The target was a DUF1617 family protein from Paenibacillus. Its binding site was a mostly helical surface, with nonpolar patches set among acidic and other polar side chains.

Target sequence: MKIYNHQLEKLIVFLHSLELERKDSRMRTRFKNLLIDKLQTVMDETVEINKQYIAHDENNQPIKENGDYLIKDNVKRVADINELMNEAYEVPQDINNREMLLSIKDSVLNHSPATFKGDEADTYDMVCELVEQIEYE

The starting design was an 88-residue helical minibinder: VSPRVAKAAEKFAEADDPELVEELYEAMRKLRKKGLSTIRNLGKGFRKILRKNGYDLPSAEEDDDEDDDFEIVITVMRKYRKYFLGIN

This is the structural model for those sequences.
């Protein structure tokens, strides 16, 4: 199951919103915690990228303008961030993840609200495409 | 989410306090290094810091609701992303 880094937050928020029973709720919580841990890694990596582009004065101190750090090559910074956001997190469809991933697929497809609107509908469509990658026999 | 937590989260989301946002993020990194960065533990740590900085939140002992912890955690992560990354 391939999840792009830019999809992590919306997937986490969607999974949290589901009203689930018993085992399905436990599996949702397990997966949600796994995704939050990956999101923290991605956030740490963006911090390190941004540090590379902060301008410094002659005393090696970060320069601020209007409360924001001065960026010395914003085009390159944005390109590096986009490259990171387009990288994928692979959740293996192995025997250890079988119970969790099957529960997630069933919960998204069969235990979600009957209707969605606006941004919620776009998020549901994205999450459906993600869980349709889950194919166990 | 309790009305008290929702109101505090909204107030924090609207505040302009980048030093507080950095403190919250560093607390998250500490928990992660220890393998303790669950939603519950993050919520507990963030409540302590936010309460110290004048936010009206129940303590983790007073409120063990996962929805309240999640609201706090996601609000902090969104705020850090906005301030430090400049991404809207």
């Amino acid at each position: 199951m391939k999840i792009y880094n830019h999809q992590l937050e919306k997937l986490i928020v969607f999974l949290h919103s589901l009203e689930l029973e018993r085992k399905d709720s436990r599996m949702r919580t397990r997966f949600k915690n796994l995704l939050i841990d990956k999101l923290q890694t991605v956030m740490d990596e963006t911090v390190e990228i941004n540090k590379q582009y902060i301008a410094h004065d002659e005393n090696n101190q970060p320069i601020k303008e209007n409360g924001d750090y001065l960026i010395k090559d914003n085009v390159k910074r944005v390109a590096d961030i986009n490259e990171l956001m387009n990288e994928a997190y692979e959740v293996p469809q192995d025997i250890n993840n079988r119970e969790m991933l099957l529960s997630i697929k069933d919960s998204v497809l069969n235990h979600s609200p009957a209707t969605f609107k606006g941004d919620e509908a776009d998020t549901y469509d994205m999450v459906c495409e993600l869980v349709e990658q889950i194919e166990y026999e | 989410v309790s009305p008290r937590v929702a109101k505090a989260a909204e107030k924090f989301a609207e505040a302009d306090d980048p030093e507080l946002v950095e403190e919250l993020y560093e607390a998250m990194r500490k928990l992660r290094k220890k393998g303790l960065s669950t939603i519950r533990n993050l919520g507990k740590g963030f409540r302590k810091i936010l309460r110290k900085n004048g936010y009206d939140l129940p303590s983790a002992e007073e409120d063990d609701d996962e929805d309240d912890d999640f609201e706090i955690v996601i609000t902090v992560m969104r705020k850090y992303r906005k301030y430090f990354l400049g991404i809207n």

All structures here were computer models, and the effects on binding were predicted from those models rather than measured. Each mutant was made from the current lead, initially the starting design, and mutations always refer to the binder.

## Mutant 1: Y25D/S37K/F70H/I74W

Binder Y25 lay against target M43 and V47 and hydrogen-bonded to D44, while binder S37 bonded to target Q40. Binder F70 covered target I12, V13 and H16, and binder I74 also met V13. Once these mutations were introduced, the design became a far weaker predicted binder. It could not be placed reliably on the target. Putting polar groups against nonpolar patches may have hurt, but no single mutation could be blamed.

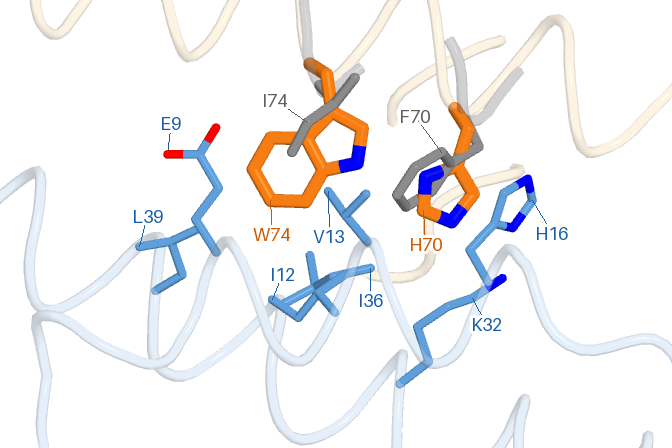
F70H and I74W near target I12, V13 and H16, with old side chains gray, new ones orange and target residues blue. The close-ups each come from a single predicted structure, whose polar contacts are dashed; the text follows the consensus of the predictions, so the two can differ.

## Mutant 2: D67S/L85H

In helix 4, binder D67 hydrogen-bonded to target H16, and binder L85 touched target T46 and bonded through its backbone to R77. The binder with D67S/L85H was a predicted hit comparable to the current lead. The serine only grazed H16, while the histidine rested against target T46, I81 and M85, so losses and gains may have cancelled.

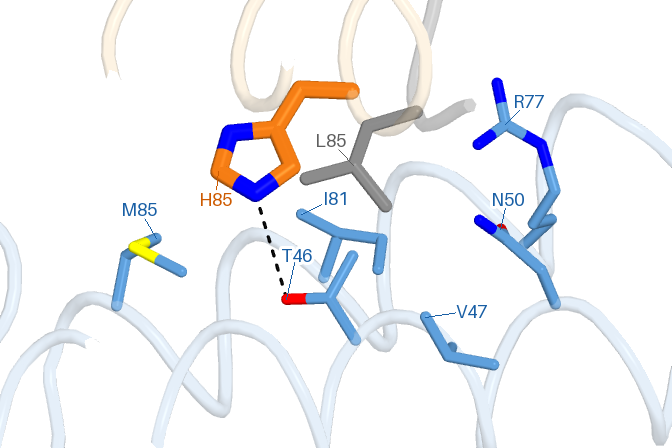
L85H with target T46, R77, I81 and M85.

## Mutant 3: R32Y/L42T/I74H/L85S

Binder R32, in helix 2, formed salt bridges with target D37 and D44. Binder L42 skimmed target Q40, and binder I74 and L85 met target V13 and T46, respectively. After these mutations, the binder was predicted to hold the target far more loosely than the current lead did. No dependable bound arrangement emerged. Making three nonpolar side chains polar could have harmed both the interface and the fold.

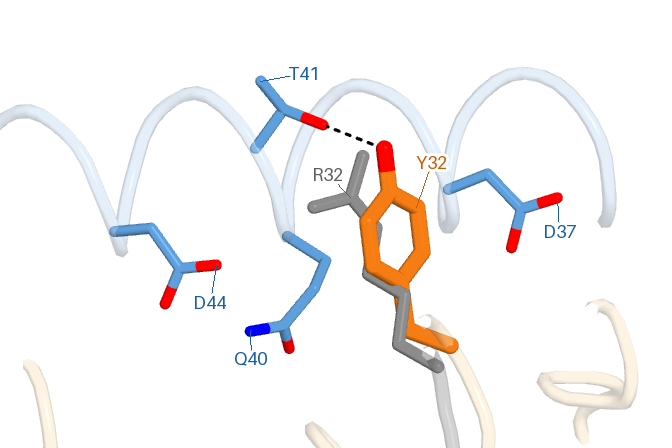
R32Y with target D37, Q40, T41 and D44.

## Mutant 4: R32G

This mutation removed only the binder arginine that bridged target D37 and D44 and lay along Q40 and T41. With R32G in place, predicted binding was about the same as for the current lead. Glycine made almost no contact, but the backbones of binder M28 and I39 gained hydrogen bonds to target Q40 and N33. Exposed salt bridges compete with water, which may explain why these were dispensable.

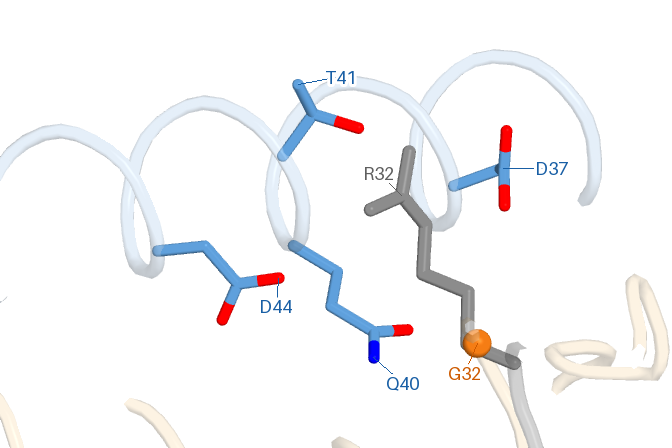
R32G beside target D37, Q40, T41 and D44.

## Mutant 5: F84I/G86N

Near the end of helix 4, binder F84 touched target V47, and binder G86 had no lasting target contact. In terms of predicted binding, F84I/G86N was a large improvement over the current lead, and it became the new lead. The isoleucine nestled among target M43, T46 and V47, with its backbone hydrogen-bonded to N50, while the asparagine stayed off the target. A compact, branched side chain probably fitted this patch better than a flat ring, although neither mutation was tested alone.

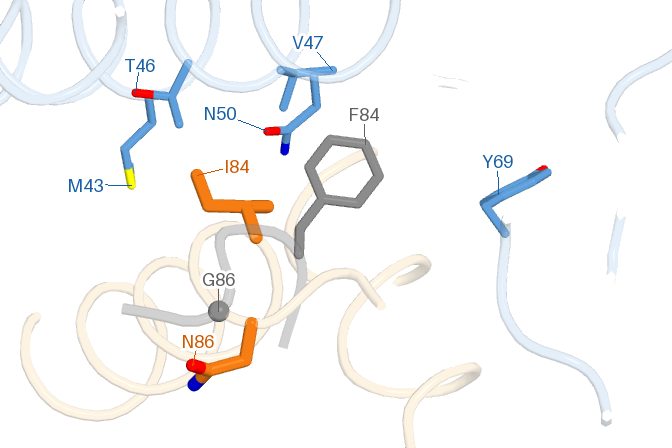
F84I and G86N with target M43, T46, V47 and N50.

## Mutant 6: R32S/F70T

Binder R32 still paired with target D37 and D44, and binder F70 covered target I12, V13 and H16. Once R32S/F70T was introduced, the design became a weaker binder in the prediction. The serine hydrogen-bonded to target Q40. The threonine kept target H16 and bonded to target K32, but left I12 and V13. Since losing the arginine had been tolerated earlier, uncovering that nonpolar pair seemed the likelier cause.

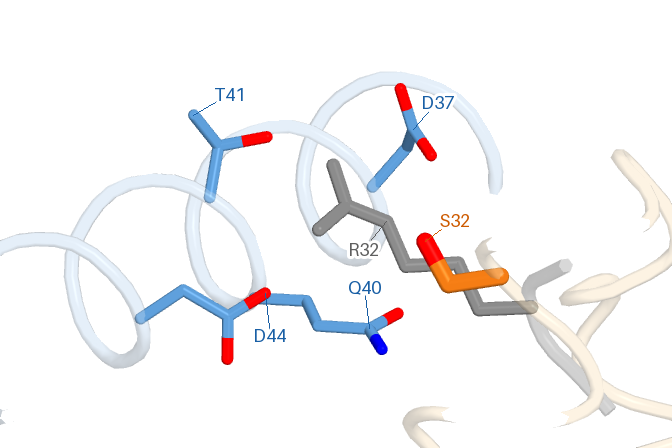
R32S with target D37, Q40, T41 and D44.

## Mutant 7: L85Y

Binder L85 now leaned on target I81 and made a backbone hydrogen bond to target R77. The binder with L85Y was computed to be a hit on a par with the current lead. Tyrosine kept both interactions, suggesting that there was room for a ring but little to gain from one.

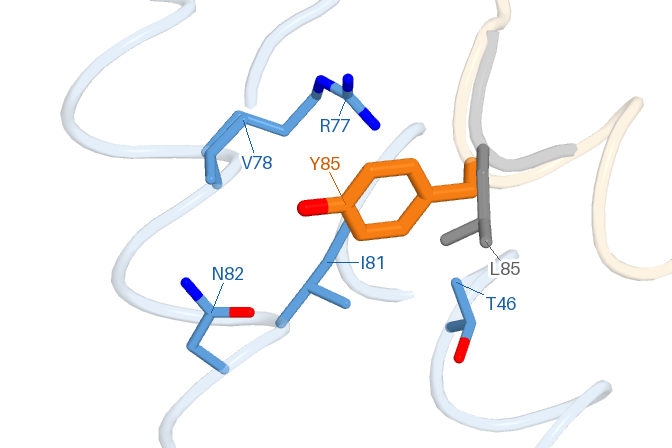
L85Y near target T46, R77 and I81.

## Mutant 8: R32H/S37H/I74W/I87N

Binder R32 bridged target D37 and D44, and the binder's loop residue S37 brushed target I36, D37 and Q40. Binder I74 and I87 touched target V13 and N50, respectively. After these mutations, the binder was expected to grip the target much more loosely than the current lead did. Both histidines hydrogen-bonded to target D37, the tryptophan spread over target E9, I12, V13 and L39, and the asparagine made only faint contact. Binder T38 and I39 lost their interactions with target N33, so added bulk may have shifted the neighboring interface.

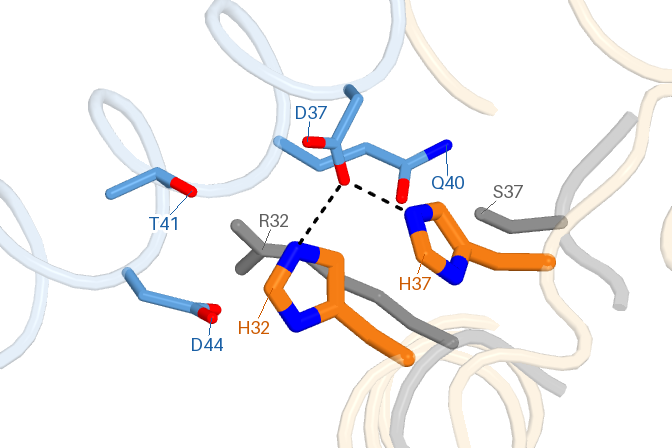
R32H and S37H with target D37, Q40, T41 and D44.

## Mutant 9: R32M/I84V

Binder R32 paired with target D37 and D44, while binder I84 sat among target M43, T46 and V47. With R32M/I84V in place, modelled binding was far weaker than for the current lead. The methionine touched only target Q40. The valine kept T46 and made a backbone bond to target R77, but lost M43, V47 and the bond to N50. Being one carbon shorter, it may have underfilled the patch, though its effect was not isolated.

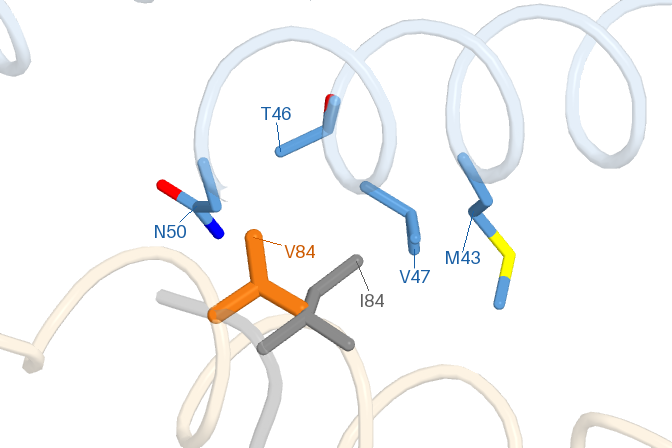
I84V with target M43, T46, V47 and N50.

## Mutant 10: A9V

Binder A9 lay in helix 1, with no stable target contact. For predicted binding, A9V was neither a gain nor a loss relative to the current lead. Valine did not engage the target either, and the fold apparently accommodated its extra bulk.

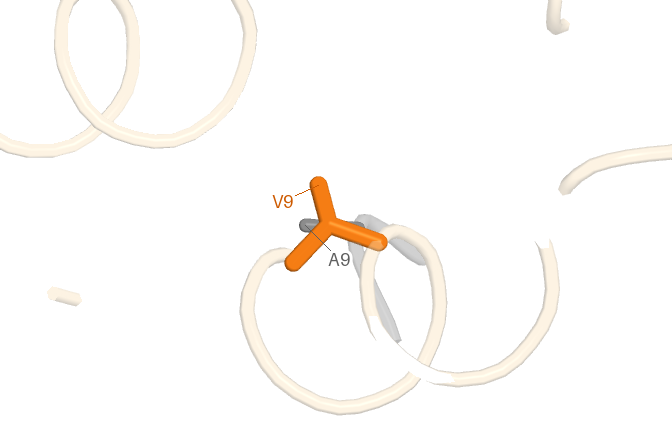
A9V, with no target residue near enough to draw.

## Mutant 11: K7A

Binder K7, also in helix 1, had no regular partner on the target. Once K7A was introduced, the design was predicted to be neither a tighter nor a weaker binder. Alanine likewise stayed clear, so the lost charge was probably too distant to matter.

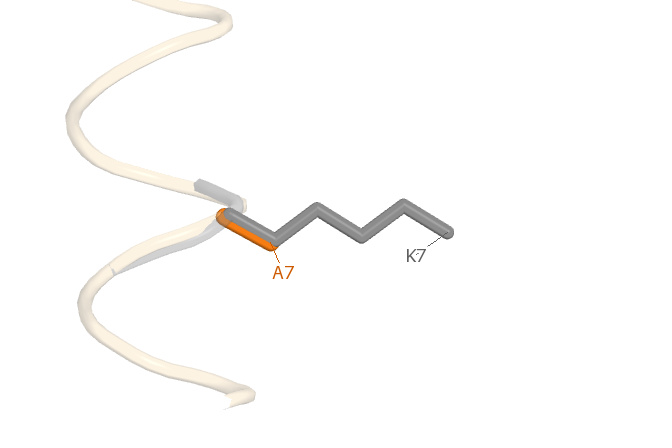
K7A, with no target residue within drawing range.

## Mutant 12: R81F

Binder R81, in helix 4, formed a salt bridge with target E9. The binder with R81F was a stronger predicted hit than the current lead and took its place. The ring gave up the salt bridge and settled against target L39, V42, M43 and M85. Burying this nonpolar surface was likely worth more than the charge pair. A residue with a sensible polar partner can still have a better opportunity nearby.

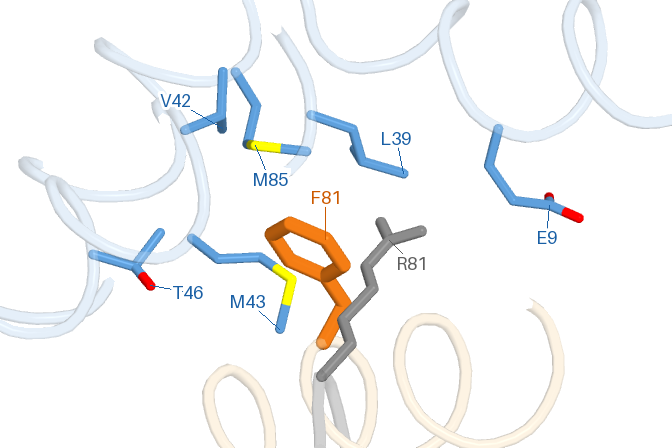
R81F with target E9, L39, V42, M43 and M85.

## Mutant 13: R29Y/R32K

Binder R29 only brushed target D44, whereas binder R32 engaged target D37, Q40, T41 and D44. After R29Y/R32K, the binder's predicted hold on the target was far looser than the current lead's. The bound position was too uncertain for contacts to explain why. A bulky tyrosine may have suited the acidic patch poorly, but it was never tried alone.

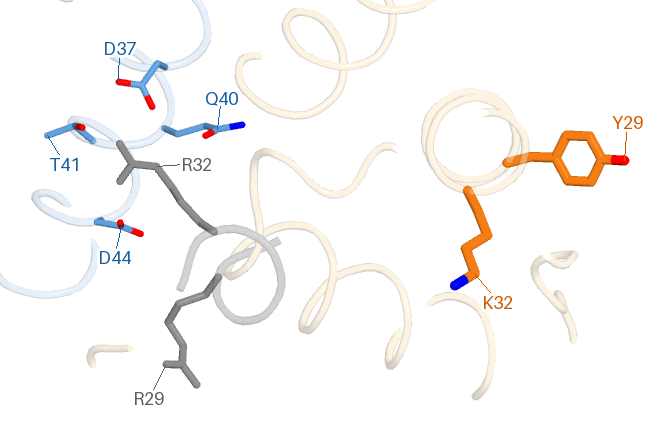
R32K and R29Y laid onto the earlier design's pose, near target D37, Q40, T41 and D44.

## Mutant 14: Y83V/I84W

Binder Y83 made no consistent target contact. In this lead, binder I84 touched target N50 and bonded through its backbone to R77. In terms of computed binding, Y83V/I84W was a step backward from the current lead. The valine stayed off the target, while the tryptophan kept both partners and added target V47. The contacts did not explain the decline.

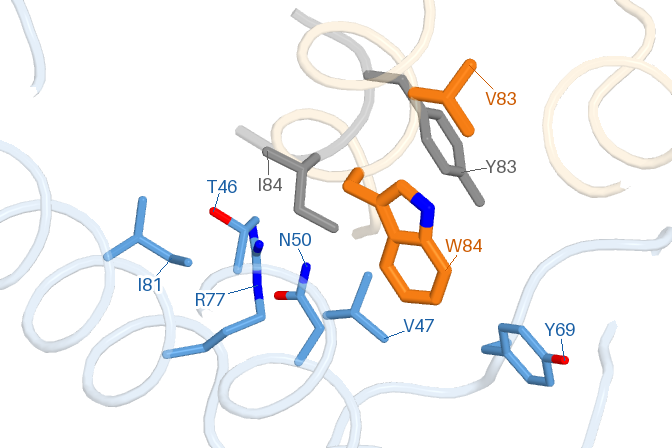
I84W and Y83V with target V47, N50 and R77.

## Mutant 15: L85M

Binder L85 rested on target I81. Once L85M was introduced, predicted binding became neither tighter nor weaker. Methionine kept that contact, reached the target's own M85 and made a backbone bond to target R77. One medium-sized nonpolar side chain apparently served as well as another, and the lead kept leucine.

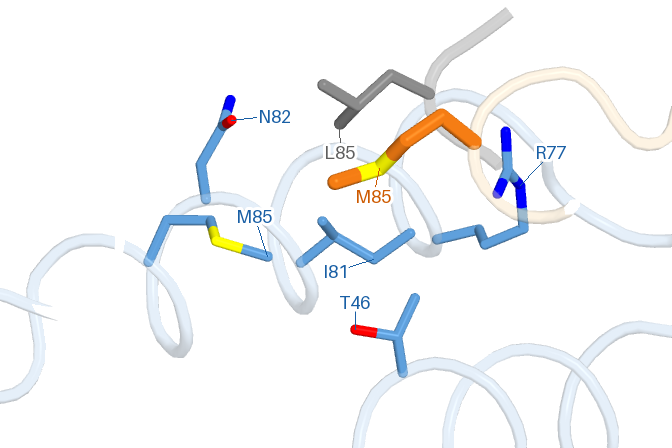
L85M beside target R77, I81 and M85.

## Mutant 16: I87G

Binder I87, in the tail after helix 4, made a backbone hydrogen bond to target R77. The binder with I87G was a much weaker predicted hit than the current lead. Glycine merely skimmed target I71, N74 and R77, and farther away binder R32 lost its bonds to target D37. A more flexible tail might have unsettled the way this particular lead sat on the target.

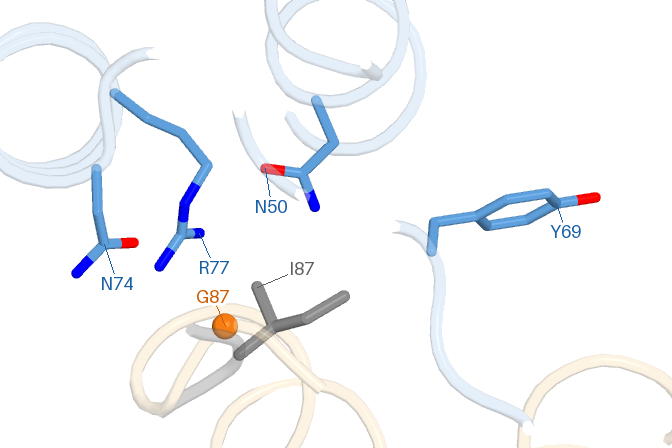
I87G with target N50, Y69, N74 and R77.

## Mutant 17: R32K/Y80I/L85M/I87G

Binder R32 bridged target D37 and D44, binder Y80 and L85 touched target M43 and I81, respectively, and binder I87 bonded to target R77. After these mutations, the binder was predicted to hold the target more tightly than the current lead did, and all four were carried forward.

The lysine kept target D37, Q40 and T41, while binder R29 paired with target D44. The methionine touched target I81 and made a backbone bond to R77, and the isoleucine and glycine made only light contact. That backbone bond may have stood in for the one lost from the tail. Alone, I87G had been very costly and L85M neutral, so these effects seemed to depend on context, and no one mutation could take the credit.

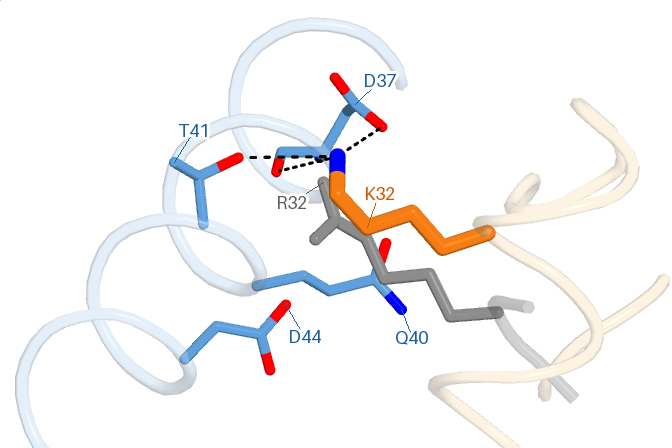
R32K with target D37, Q40, T41 and D44.

## Mutant 18: M85Q

Binder M85 lay against target I81, with its backbone bonded to target R77. With M85Q in place, expected binding was about the same as for the current lead. Glutamine lost the packing but kept the bond, suggesting that the side chain here contributed little. The lead retained methionine.

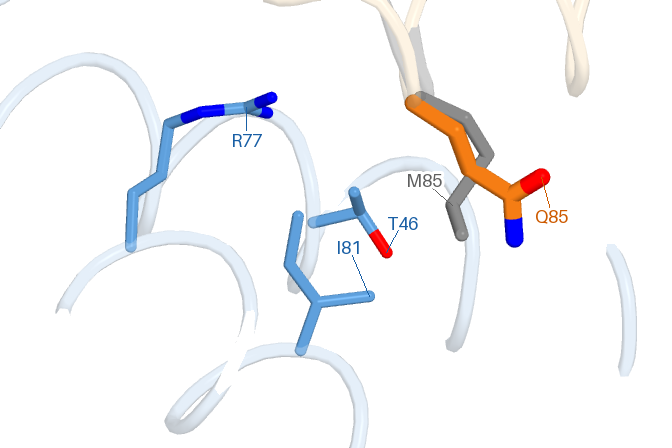
M85Q near target T46, R77 and I81.

## Mutant 19: D69F/I74R/I84L/G87N

Binder D69 had no lasting target contact, and binder G87 had only glancing ones. Binder I74 met target V13, and binder I84 sat among target M43, T46 and V47. In terms of predicted binding, this set was a large step backward from the current lead. The arginine scarcely reached V13, the leucine lost T46, and the other two residues gained no firm contact. A charge beside a nonpolar patch and altered branching at binder position 84 were both plausible causes.

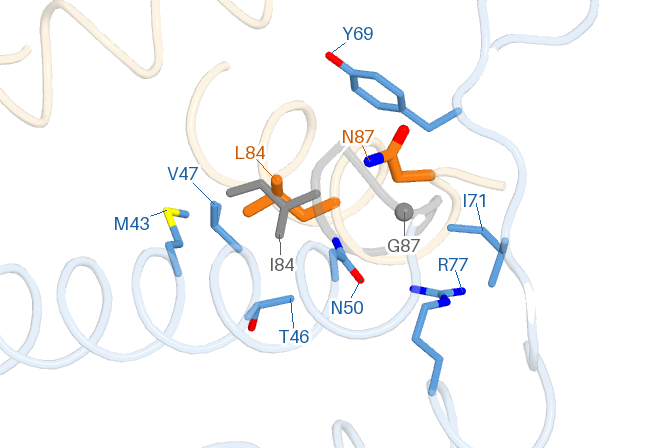
I84L and G87N with target M43, T46, V47 and N50.

## The final design and what the predictions favored

Mutant 17 was the best design overall, with predicted binding far better than that of the start. It carried R32K/Y80I/R81F/F84I/L85M/G86N/I87G.

Final sequence: VSPRVAKAAEKFAEADDPELVEELYEAMRKLKKKGLSTIRNLGKGFRKILRKNGYDLPSAEEDDDEDDDFEIVITVMRKIFKYIMNGN

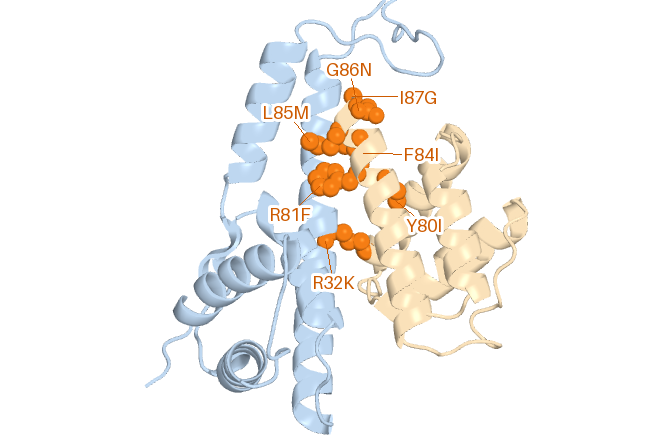
The whole final complex, with the target pale blue, the binder pale orange and side chains that differ from the start as orange spheres.

The predictions favored a nonpolar face along binder helix 4. In the confidently modelled final interface, binder F70 and I74 covered the patch around target V13, binder M77 met target I36, L39 and M43, and binder F81 met target L39, M43 and M85. The clearest preference, shown by a single mutation, was for phenylalanine over arginine at binder position 81. At binder position 84, isoleucine appeared best suited to target M43, T46 and V47. Designs with phenylalanine, valine, leucine or tryptophan there did worse, though always alongside other differences.

Binder helix 2 supplied polar contacts, with its Y25 and R29 facing target D44 and its K32 facing target D37. Positive charge suited that acidic patch, although the starting design tolerated glycine at position 32. Binder position 85 accepted varied side chains, the tested helix 1 sites made little difference, and glycine at binder position 87 was tolerated only together with other mutations.

Mostly on the evidence of combined mutations, the predictions argued against polar residues at binder positions 70 and 74, tryptophan at 74, and any change of size or branching from isoleucine at 84. They favored well-fitted hydrophobic side chains around target M43, bordered by polar partners for target D37, Q40 and D44.